The target is glutaredoxin-1 from a nematode of the order Rhabditida: MANTAVMKLSTPVLQAGATQRQQSEAKYSMFNIKMSNVKNYVDALIASKKVVVFSKSYCPYCTKARKALASFPLKEDALEWIEINERSDCSQIQDYLLSVTGSRSVPRVFIGGEFFGGGDQTAAAKQSGLLEKKLRAVAAI

The starting binder is a nanobody (VHH): QLQLVESGGGLVQAGGSMRLSCAASRNIDDYAMGWHRQAPGKQRELVAKIYGEDIFYADSVKGRFTISRDNTKNTVYLQMNSLKVEDTAVYYCAALDVKNMETYWGQGTQVTVSS

Predicted complex (target, then binder):
């Protein structure tokens, strides 16, 4: 009978005095997190917050989304803003976002666990009133 | 790091007025500025927010409170009129940095409205 508790992968935390095997297991777990868990990370984050944005800090379309969202009275903890451009898994995150939204581009804005749009779509939705309607529907404002 | 310092709180009788100030340690042009409050035993709630020309008020204070900003002084104000006992709370200044979407908080100032 397989021991699933021993095989459970999690974010590795090395403690003082870690053995050679524990250090190797930590490296293996971190590699598996990067290779197998980008999907789990992104999906869990999108489900856990009312508004989630994947962004790159230098992108002008991300600035459009920032300004649009900053204009609303978002509740505390309603927004998670993820800058991906300096992450080691940036390309893997963009590949996964391509598979679920149809584009690698940023920003990728999710509201209520669903893909809402990129920067232009979010700014247009502010102007039309659709963004306010969606934010109210998920109780983000 | 942006630092926010609230002032102007204190004790006031119901029906009275009070103005809160929030001094920022640097230019606030690219910040969405707001006031929140937390009454004892309750969750903190947004009271008012200003970003560019967009202004928001909570329904409970609309018509009584006015948020304003003076960018030359890096200061945001909350003018509170027709105060009620229910307005008693610690009031916090908050600044959302639109460049990175991080929020900075002041330490708070107590407002107590007596009947």
């Amino acid at each position: 009978m397989a021991n699933t508790a021993v095989m459970k992968l999690s974010t590795p935390v090395l403690q003082a005095g870690a053995t050679q095997r524990q250090q190797s297991e930590a490296k293996y777990s971190m590699f598996n997190i990067k290779m197998s868990n980008v999907k789990n990370y992104v999906d869990a984050l999108i489900a856990s917050k009312k508004v989630v944005v994947f962004s790159k800090s230098y992108c002008p379309y991300c600035t459009k989304a920032r300004k649009a969202l900053a204009s609303f009275p978002l509740k505390e903890d309603a927004l998670e803003w993820i800058e991906i451009n300096e992450r080691s898994d940036c390309s893997q995150i963009q590949d996964y976002l391509l598979s679920v939204t149809g584009s690698r581009s940023v920003p990728r804005v999710f509201i209520g666990g669903e893909f809402f749009g990129g920067g232009d779509q979010t700014a247009a939705a502010k102007q039309s009133g659709l963004l306010e309607k969606k934010l109210r529907a998920v109780a983000a404002i | 790091q942006l630092q926010l310092v609230e002032s102007g709180g204190g004790l006031v009788q119901a029906g009275g007025s009070m103005r809160l100030s929030c001094a920022a340690s640097r230019n606030i042009d690219d910040y969405a500025m707001g006031w929140h409050r937390q009454a004892p035993g309750k969750q903190r709630e947004l009271v008012a927010k200003i970003y560019g020309e967009d202004i928001f008020y909570a329904d409970s204070v609309k018509g009584r409170f006015t948020i304003s900003r003076d960018n030359t002084k890096n200061t945001v104000y909350l003018q509170m009129n027709s105060l009620k006992v229910e307005d008693t709370a610690v009031y916090y200044c908050a600044a959302l940095d639109v460049k990175n979407m991080e929020t900075y908080w002041g330490q708070g100032t107590q407002v107590t409205v007596s009947s």

Residues are numbered sequentially along each chain, not by an antibody scheme. The site centres on a helical stretch of the target bearing Arg66, Lys67, Ala70 and Ser71, followed by a loop with Phe72, Pro73 and Glu76. The target's Trp81, on a strand, and Lys126, on another helix, also take part. The nanobody meets this surface with CDR2, CDR3 and several framework residues. All structures and binding outcomes here come from evaluating modelled complexes, not from measurement.

The starting design serves as the current lead, and the first variant puts phenylalanine in place of its Tyr51 and isoleucine in place of its Phe56, both in CDR2. Computed binding goes down sharply. In the lead, Tyr51 lies against the target's Lys67, Ala70 and Ser71, while Phe56 rests on Pro73. The changes remove a hydroxyl and an aromatic ring, but the variant has no reliable modelled placement, and their effects cannot be separated.

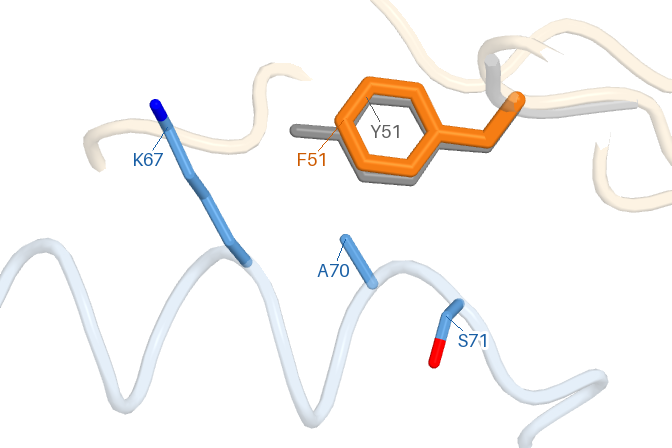
Phenylalanine (orange) in place of Tyr51 (gray), overlaid on the lead's pose, with target Lys67, Ala70 and Ser71 (blue). Only one of the repeated predictions is pictured each time, with dashes for its possible hydrogen bonds; the description keeps to bonds found in a majority of the models.

With glutamate in place of Tyr51 and leucine in place of Asn100, the nanobody underperforms badly in silico and finds no dependable orientation. Asn100, in CDR3, has no consistent contact to lose. Suspicion therefore leans toward position 51, where a flexible acid may cover the target helix poorly, even with Lys67 nearby.

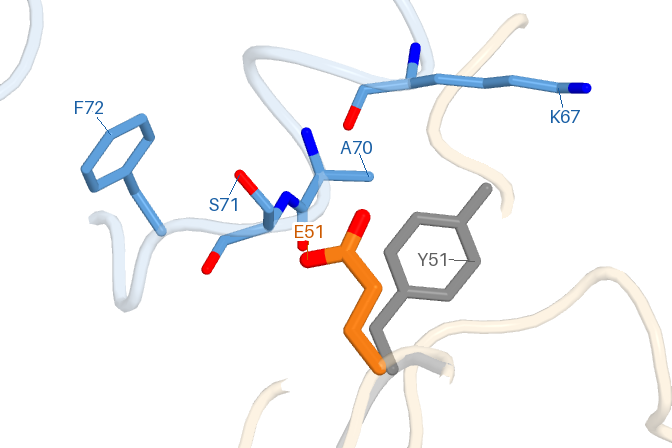
Glutamate in place of Tyr51, overlaid on the lead's pose, with target Lys67, Ala70, Ser71 and Phe72.

Aspartate in place of Tyr51, together with serine in place of Asp54, sends computed binding far down. In the lead, Asp54 of CDR2 touches the target's Ser71 and forms a salt bridge with Lys126. Serine cannot supply that charge, and aspartate is much smaller than tyrosine. Either loss could matter, though the new geometry is uncertain.

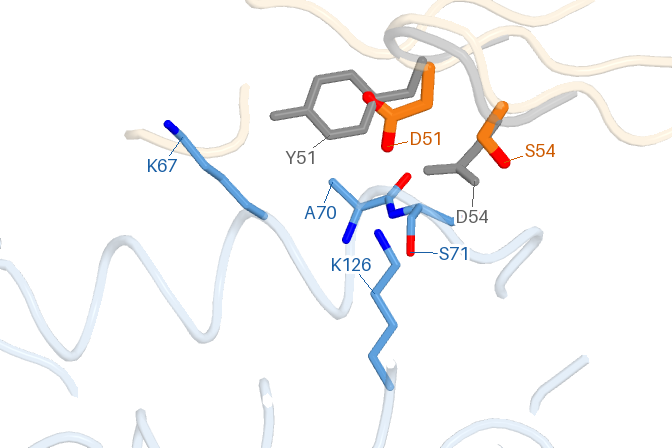
Aspartate in place of Tyr51 and serine in place of Asp54, overlaid on the lead's pose, with target Lys67, Ala70, Ser71 and Lys126.

In CDR3, leucine in place of Val98 and arginine in place of Lys99 give a variant that greatly underperforms in silico. Val98 fits against the target's Arg66, Lys67 and Ala70, and Lys99 hydrogen-bonds to Arg66 through its backbone. Arginine retains that backbone, so crowding by the longer leucine is a plausible cause, but there is no trustworthy model to confirm it.

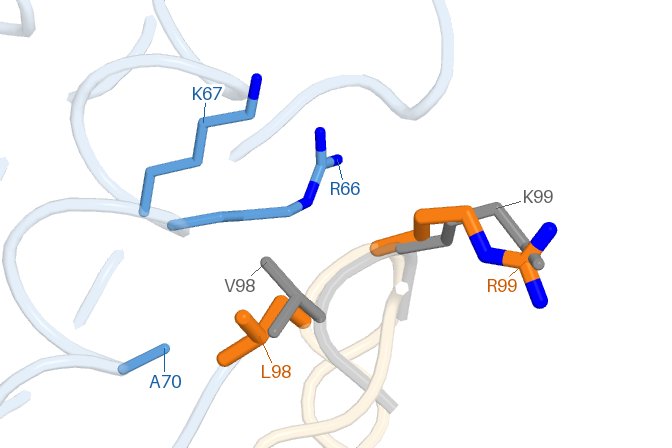
Leucine in place of Val98 and arginine in place of Lys99, overlaid on the lead's pose, with target Arg66, Lys67 and Ala70.

Leucine in place of Phe56, as a single change, brings computed binding steeply down and leaves the complex poorly defined. Aromatic faces often stack well on proline rings, and Phe56 may use the target's Pro73 in this way. Hydrophobicity alone appears insufficient here.

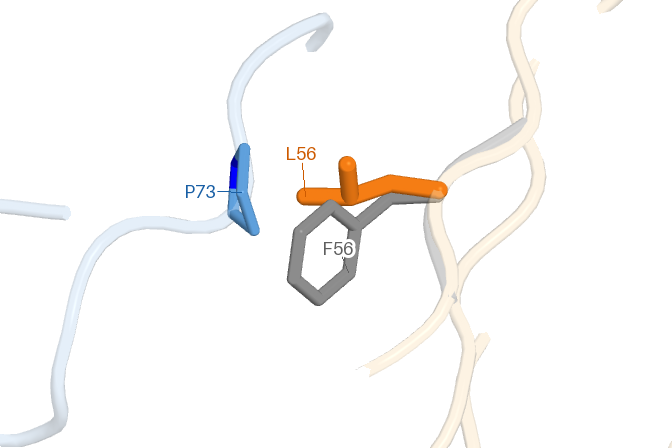
Leucine in place of Phe56, overlaid on the lead's pose, with target Pro73.

The next variant has arginine in place of Lys49 and methionine in place of Tyr51. It underperforms by a wide margin in silico. Lys49, in CDR2, hydrogen-bonds to the target backbone at Ala70 and Phe72 and also leans on Phe72. Arginine keeps the charge but alters the donor geometry, while methionine trades a rigid ring for a flexible chain. Neither can be placed with confidence.

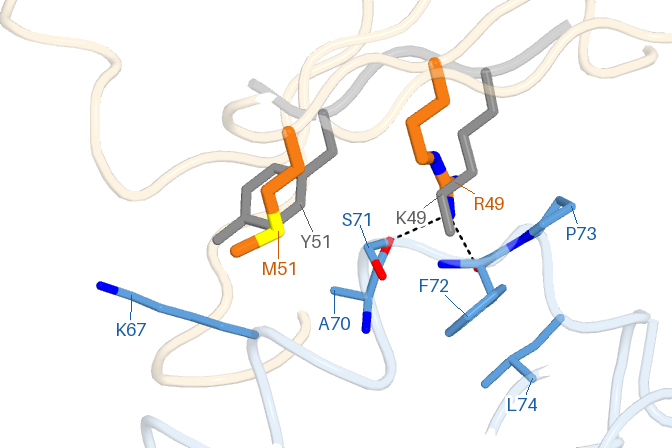
Arginine in place of Lys49 and methionine in place of Tyr51, with target Lys67 and Ala70 through Leu74.

When glutamine stands in place of Tyr51 and glutamate in place of Phe56, computed binding goes down heavily, and no clear binding mode emerges. The rings that cover the target helix and Pro73 both give way to polar chains, which are probably more costly to withdraw from water.

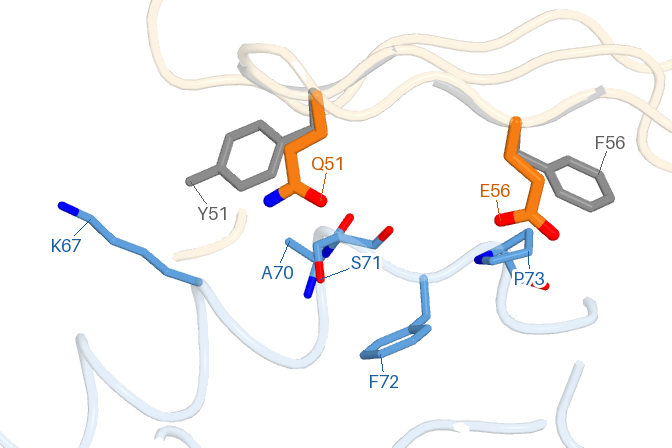
Glutamine in place of Tyr51 and glutamate in place of Phe56, overlaid on the lead's pose, with target Lys67 and Ala70 through Pro73.

Glutamate in place of Asp54, paired with proline in place of Phe56, underperforms severely in silico. Glutamate preserves the charge that pairs with the target's Lys126 but lengthens its reach. Proline removes the aromatic partner of the target's Pro73 and constrains the binder's backbone. The resulting contacts are unresolved.

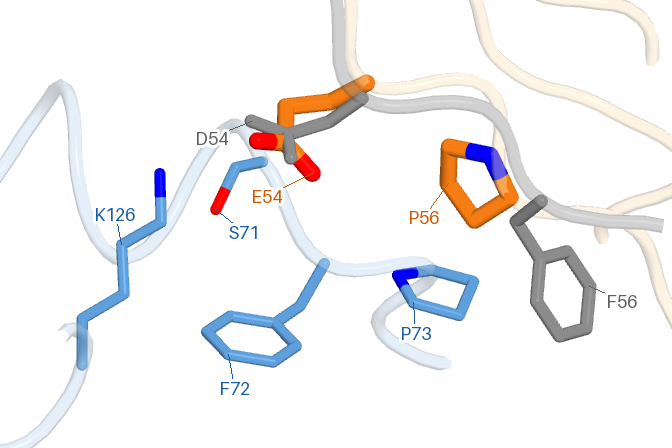
Glutamate in place of Asp54 and proline in place of Phe56, with target Ser71, Phe72, Pro73 and Lys126.

Proline in place of Phe56 is then tried alone, and computed binding again goes far down, with no settled arrangement. This change is thus enough for a large loss, presumably through the missing ring or a distorted CDR2. Whether position 54 tolerates glutamate remains open.

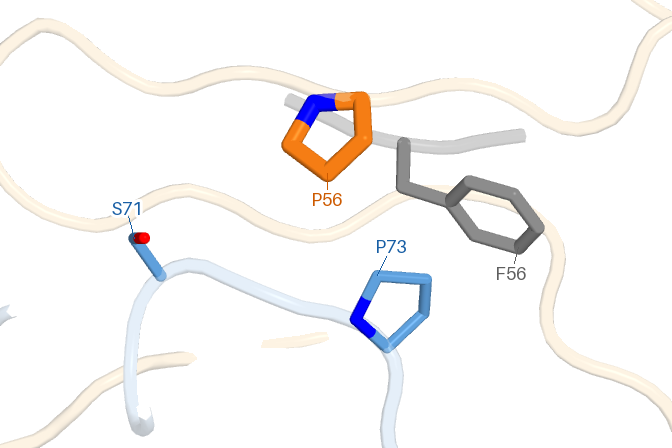
Proline in place of Phe56, with target Ser71 and Pro73.

A variant with leucine in place of Lys49 and glutamine in place of Asp54 strongly underperforms in silico. Leucine's side chain cannot hydrogen-bond to the target backbone, and neutral glutamine cannot form a salt bridge with the target's Lys126. Both losses may contribute, but the model is too uncertain to show what remains.

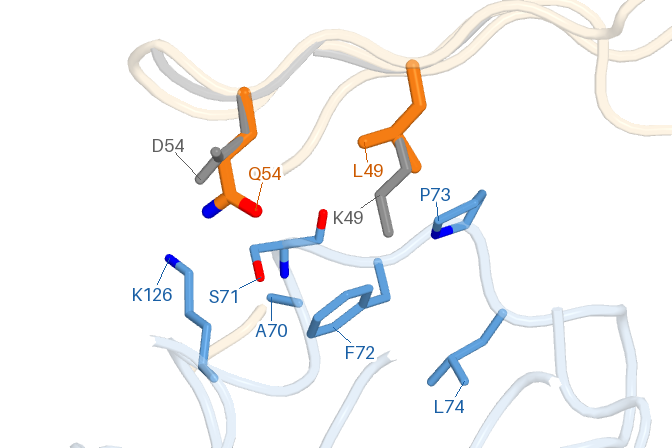
Leucine in place of Lys49 and glutamine in place of Asp54, overlaid on the lead's pose, with target Ala70 through Leu74 and Lys126.

With glutamate in place of Gly52 and arginine in place of Lys99, computed binding goes up. Gly52, in CDR2, has no regular partner, whereas glutamate just grazes the target's Lys67 and may offer some electrostatic attraction. Arg99 keeps the backbone hydrogen bond to Arg66. Nearby, the target's Ser71 gains a hydrogen bond with the binder's Asp54 and loses its contact with Tyr51. Neither change can be credited alone, and both pass into the current lead.

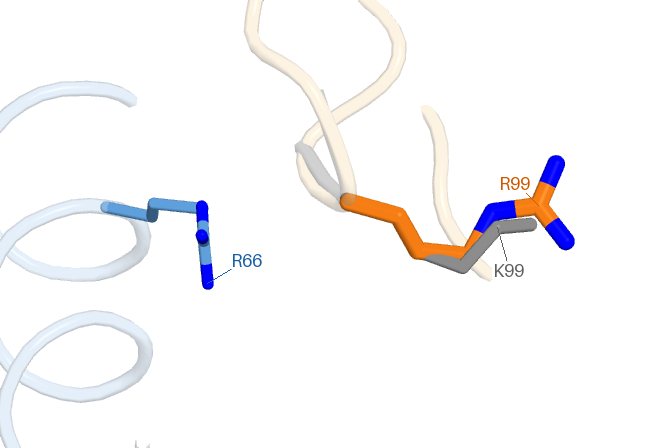
Arginine in place of Lys99, with target Arg66.

Serine in place of Arg99 and threonine in place of Asn100 yield a variant that outperforms that lead in silico and replaces it. The contacts do not explain the gain. Position 99 still bonds to the target's Arg66 through its backbone, and position 100 only brushes Arg66 and Trp81, both before and after.

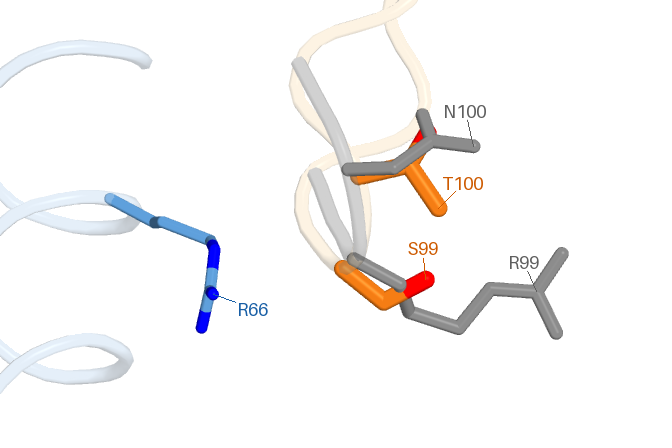
Serine in place of Arg99 and threonine in place of Asn100, with target Arg66.

On this background, arginine in place of Tyr51 and phenylalanine in place of Met101 drive computed binding sharply down. Tyr51 covers the target's Lys67 and Ala70, and Met101 of CDR3 lies against Arg66 and Trp81. Arginine could be repelled by Lys67, and a rigid ring may not fit where methionine bends. Without a credible model of the complex, both ideas remain conjecture.

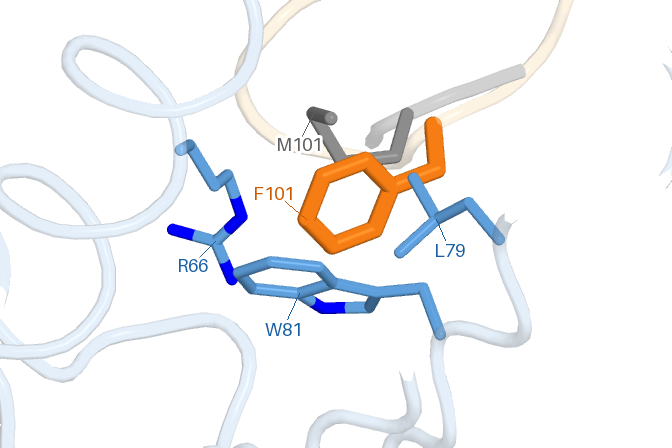
Phenylalanine in place of Met101, overlaid on the lead's pose, with target Arg66, Leu79 and Trp81.

Combining histidine in place of Phe56 with aspartate in place of Met101 makes the nanobody underperform greatly in silico, with its position in doubt. Histidine offers the target's Pro73 a smaller, more polar ring. Aspartate might in principle pair with the target's Arg66, but it lacks the nonpolar surface that methionine presents to Trp81.

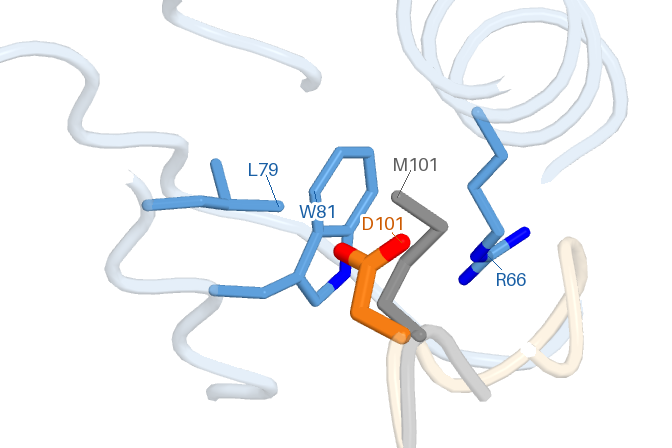
Aspartate in place of Met101, overlaid on the lead's pose, with target Arg66, Leu79 and Trp81.

Tryptophan in place of Lys49, as a single change, outperforms the current lead in silico and is carried forward. Of lysine's hydrogen bonds to the target backbone, tryptophan keeps the one to Ala70 and gives up the one to Phe72. It lies against Pro73 as well as Phe72, and the binder's Met101 now also reaches the target's Leu79. The indole probably succeeds by joining a hydrogen-bond donor to a broad nonpolar face, a combination that neither arginine nor leucine offers.

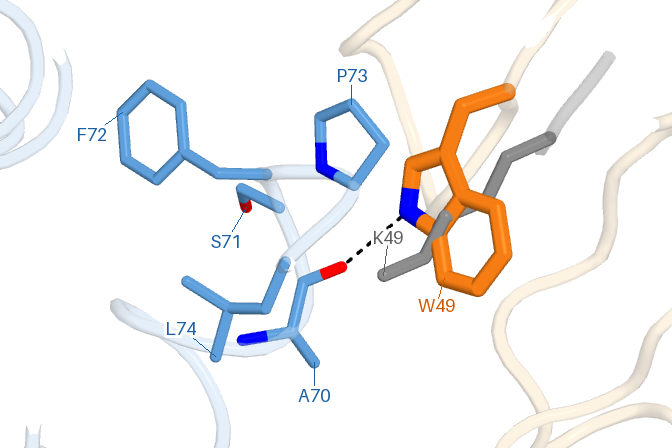
Tryptophan in place of Lys49, with target Ala70 through Leu74.

With tryptophan in place of both Tyr51 and Ser99, computed binding goes down a long way. Trp51 retains tyrosine's contacts in this lead with the target's Ala70 and Ser71 but loses Lys67, as does the binder's Val98. Trp99 meets the target's Thr63, whereas serine only skims Arg66. Poorer coverage of Lys67 may explain the result, though neither change is isolated.

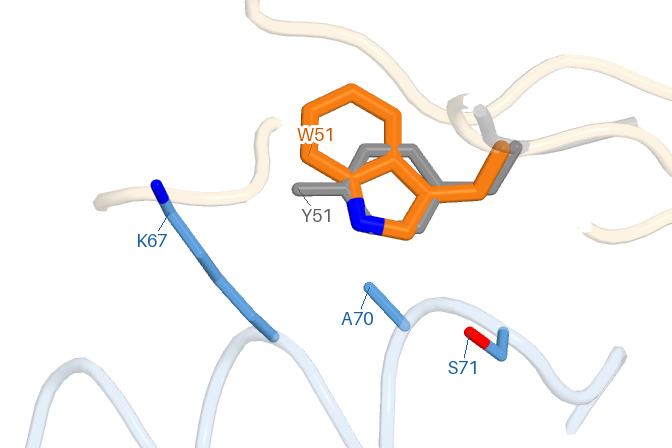
Tryptophan in place of Tyr51, with target Lys67, Ala70 and Ser71.

The best design of the series carries Trp49, Glu52, Ser99 and Thr100. It far outperforms the start in silico, and its interface is predicted with confidence.

Its sequence is: QLQLVESGGGLVQAGGSMRLSCAASRNIDDYAMGWHRQAPGKQRELVAWIYEEDIFYADSVKGRFTISRDNTKNTVYLQMNSLKVEDTAVYYCAALDVSTMETYWGQGTQVTVSS

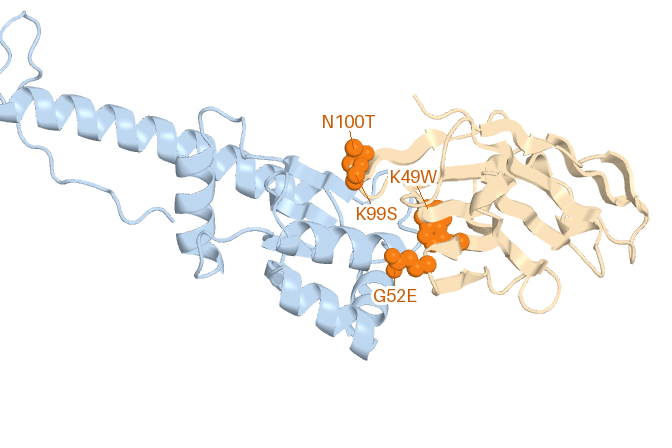
The whole complex, with the target pale blue, the binder pale orange and the side chains that differ from the start as orange spheres.

The predictions favor a binder that covers the target's helix and adjoining loop with aromatic side chains. Tryptophan at 49 bonds to the target's Ala70 backbone and lies on Phe72 and Pro73. Tyrosine at 51 spans Lys67, Ala70 and Ser71, and phenylalanine at 56 meets Pro73, Phe72 and Glu132. In CDR3, the best design keeps a compact valine at 98 against the helix and a flexible methionine at 101 against the target's Arg66, Leu79 and Trp81. Salt bridges complete the interface, from the binder's Asp54 to Lys126 and from its framework Arg44 to Glu76. The lightly engaged binder positions allow more freedom, accepting glutamate at 52 and small polar residues at 99 and 100.

The clearest changes to avoid are leucine and proline at 56, each of which lowers computed binding on its own. Every variant that replaces Tyr51, Asp54, Val98 or Met101 also fares far worse in silico, always alongside a second change, so the predictions support keeping these residues without proving that each is indispensable.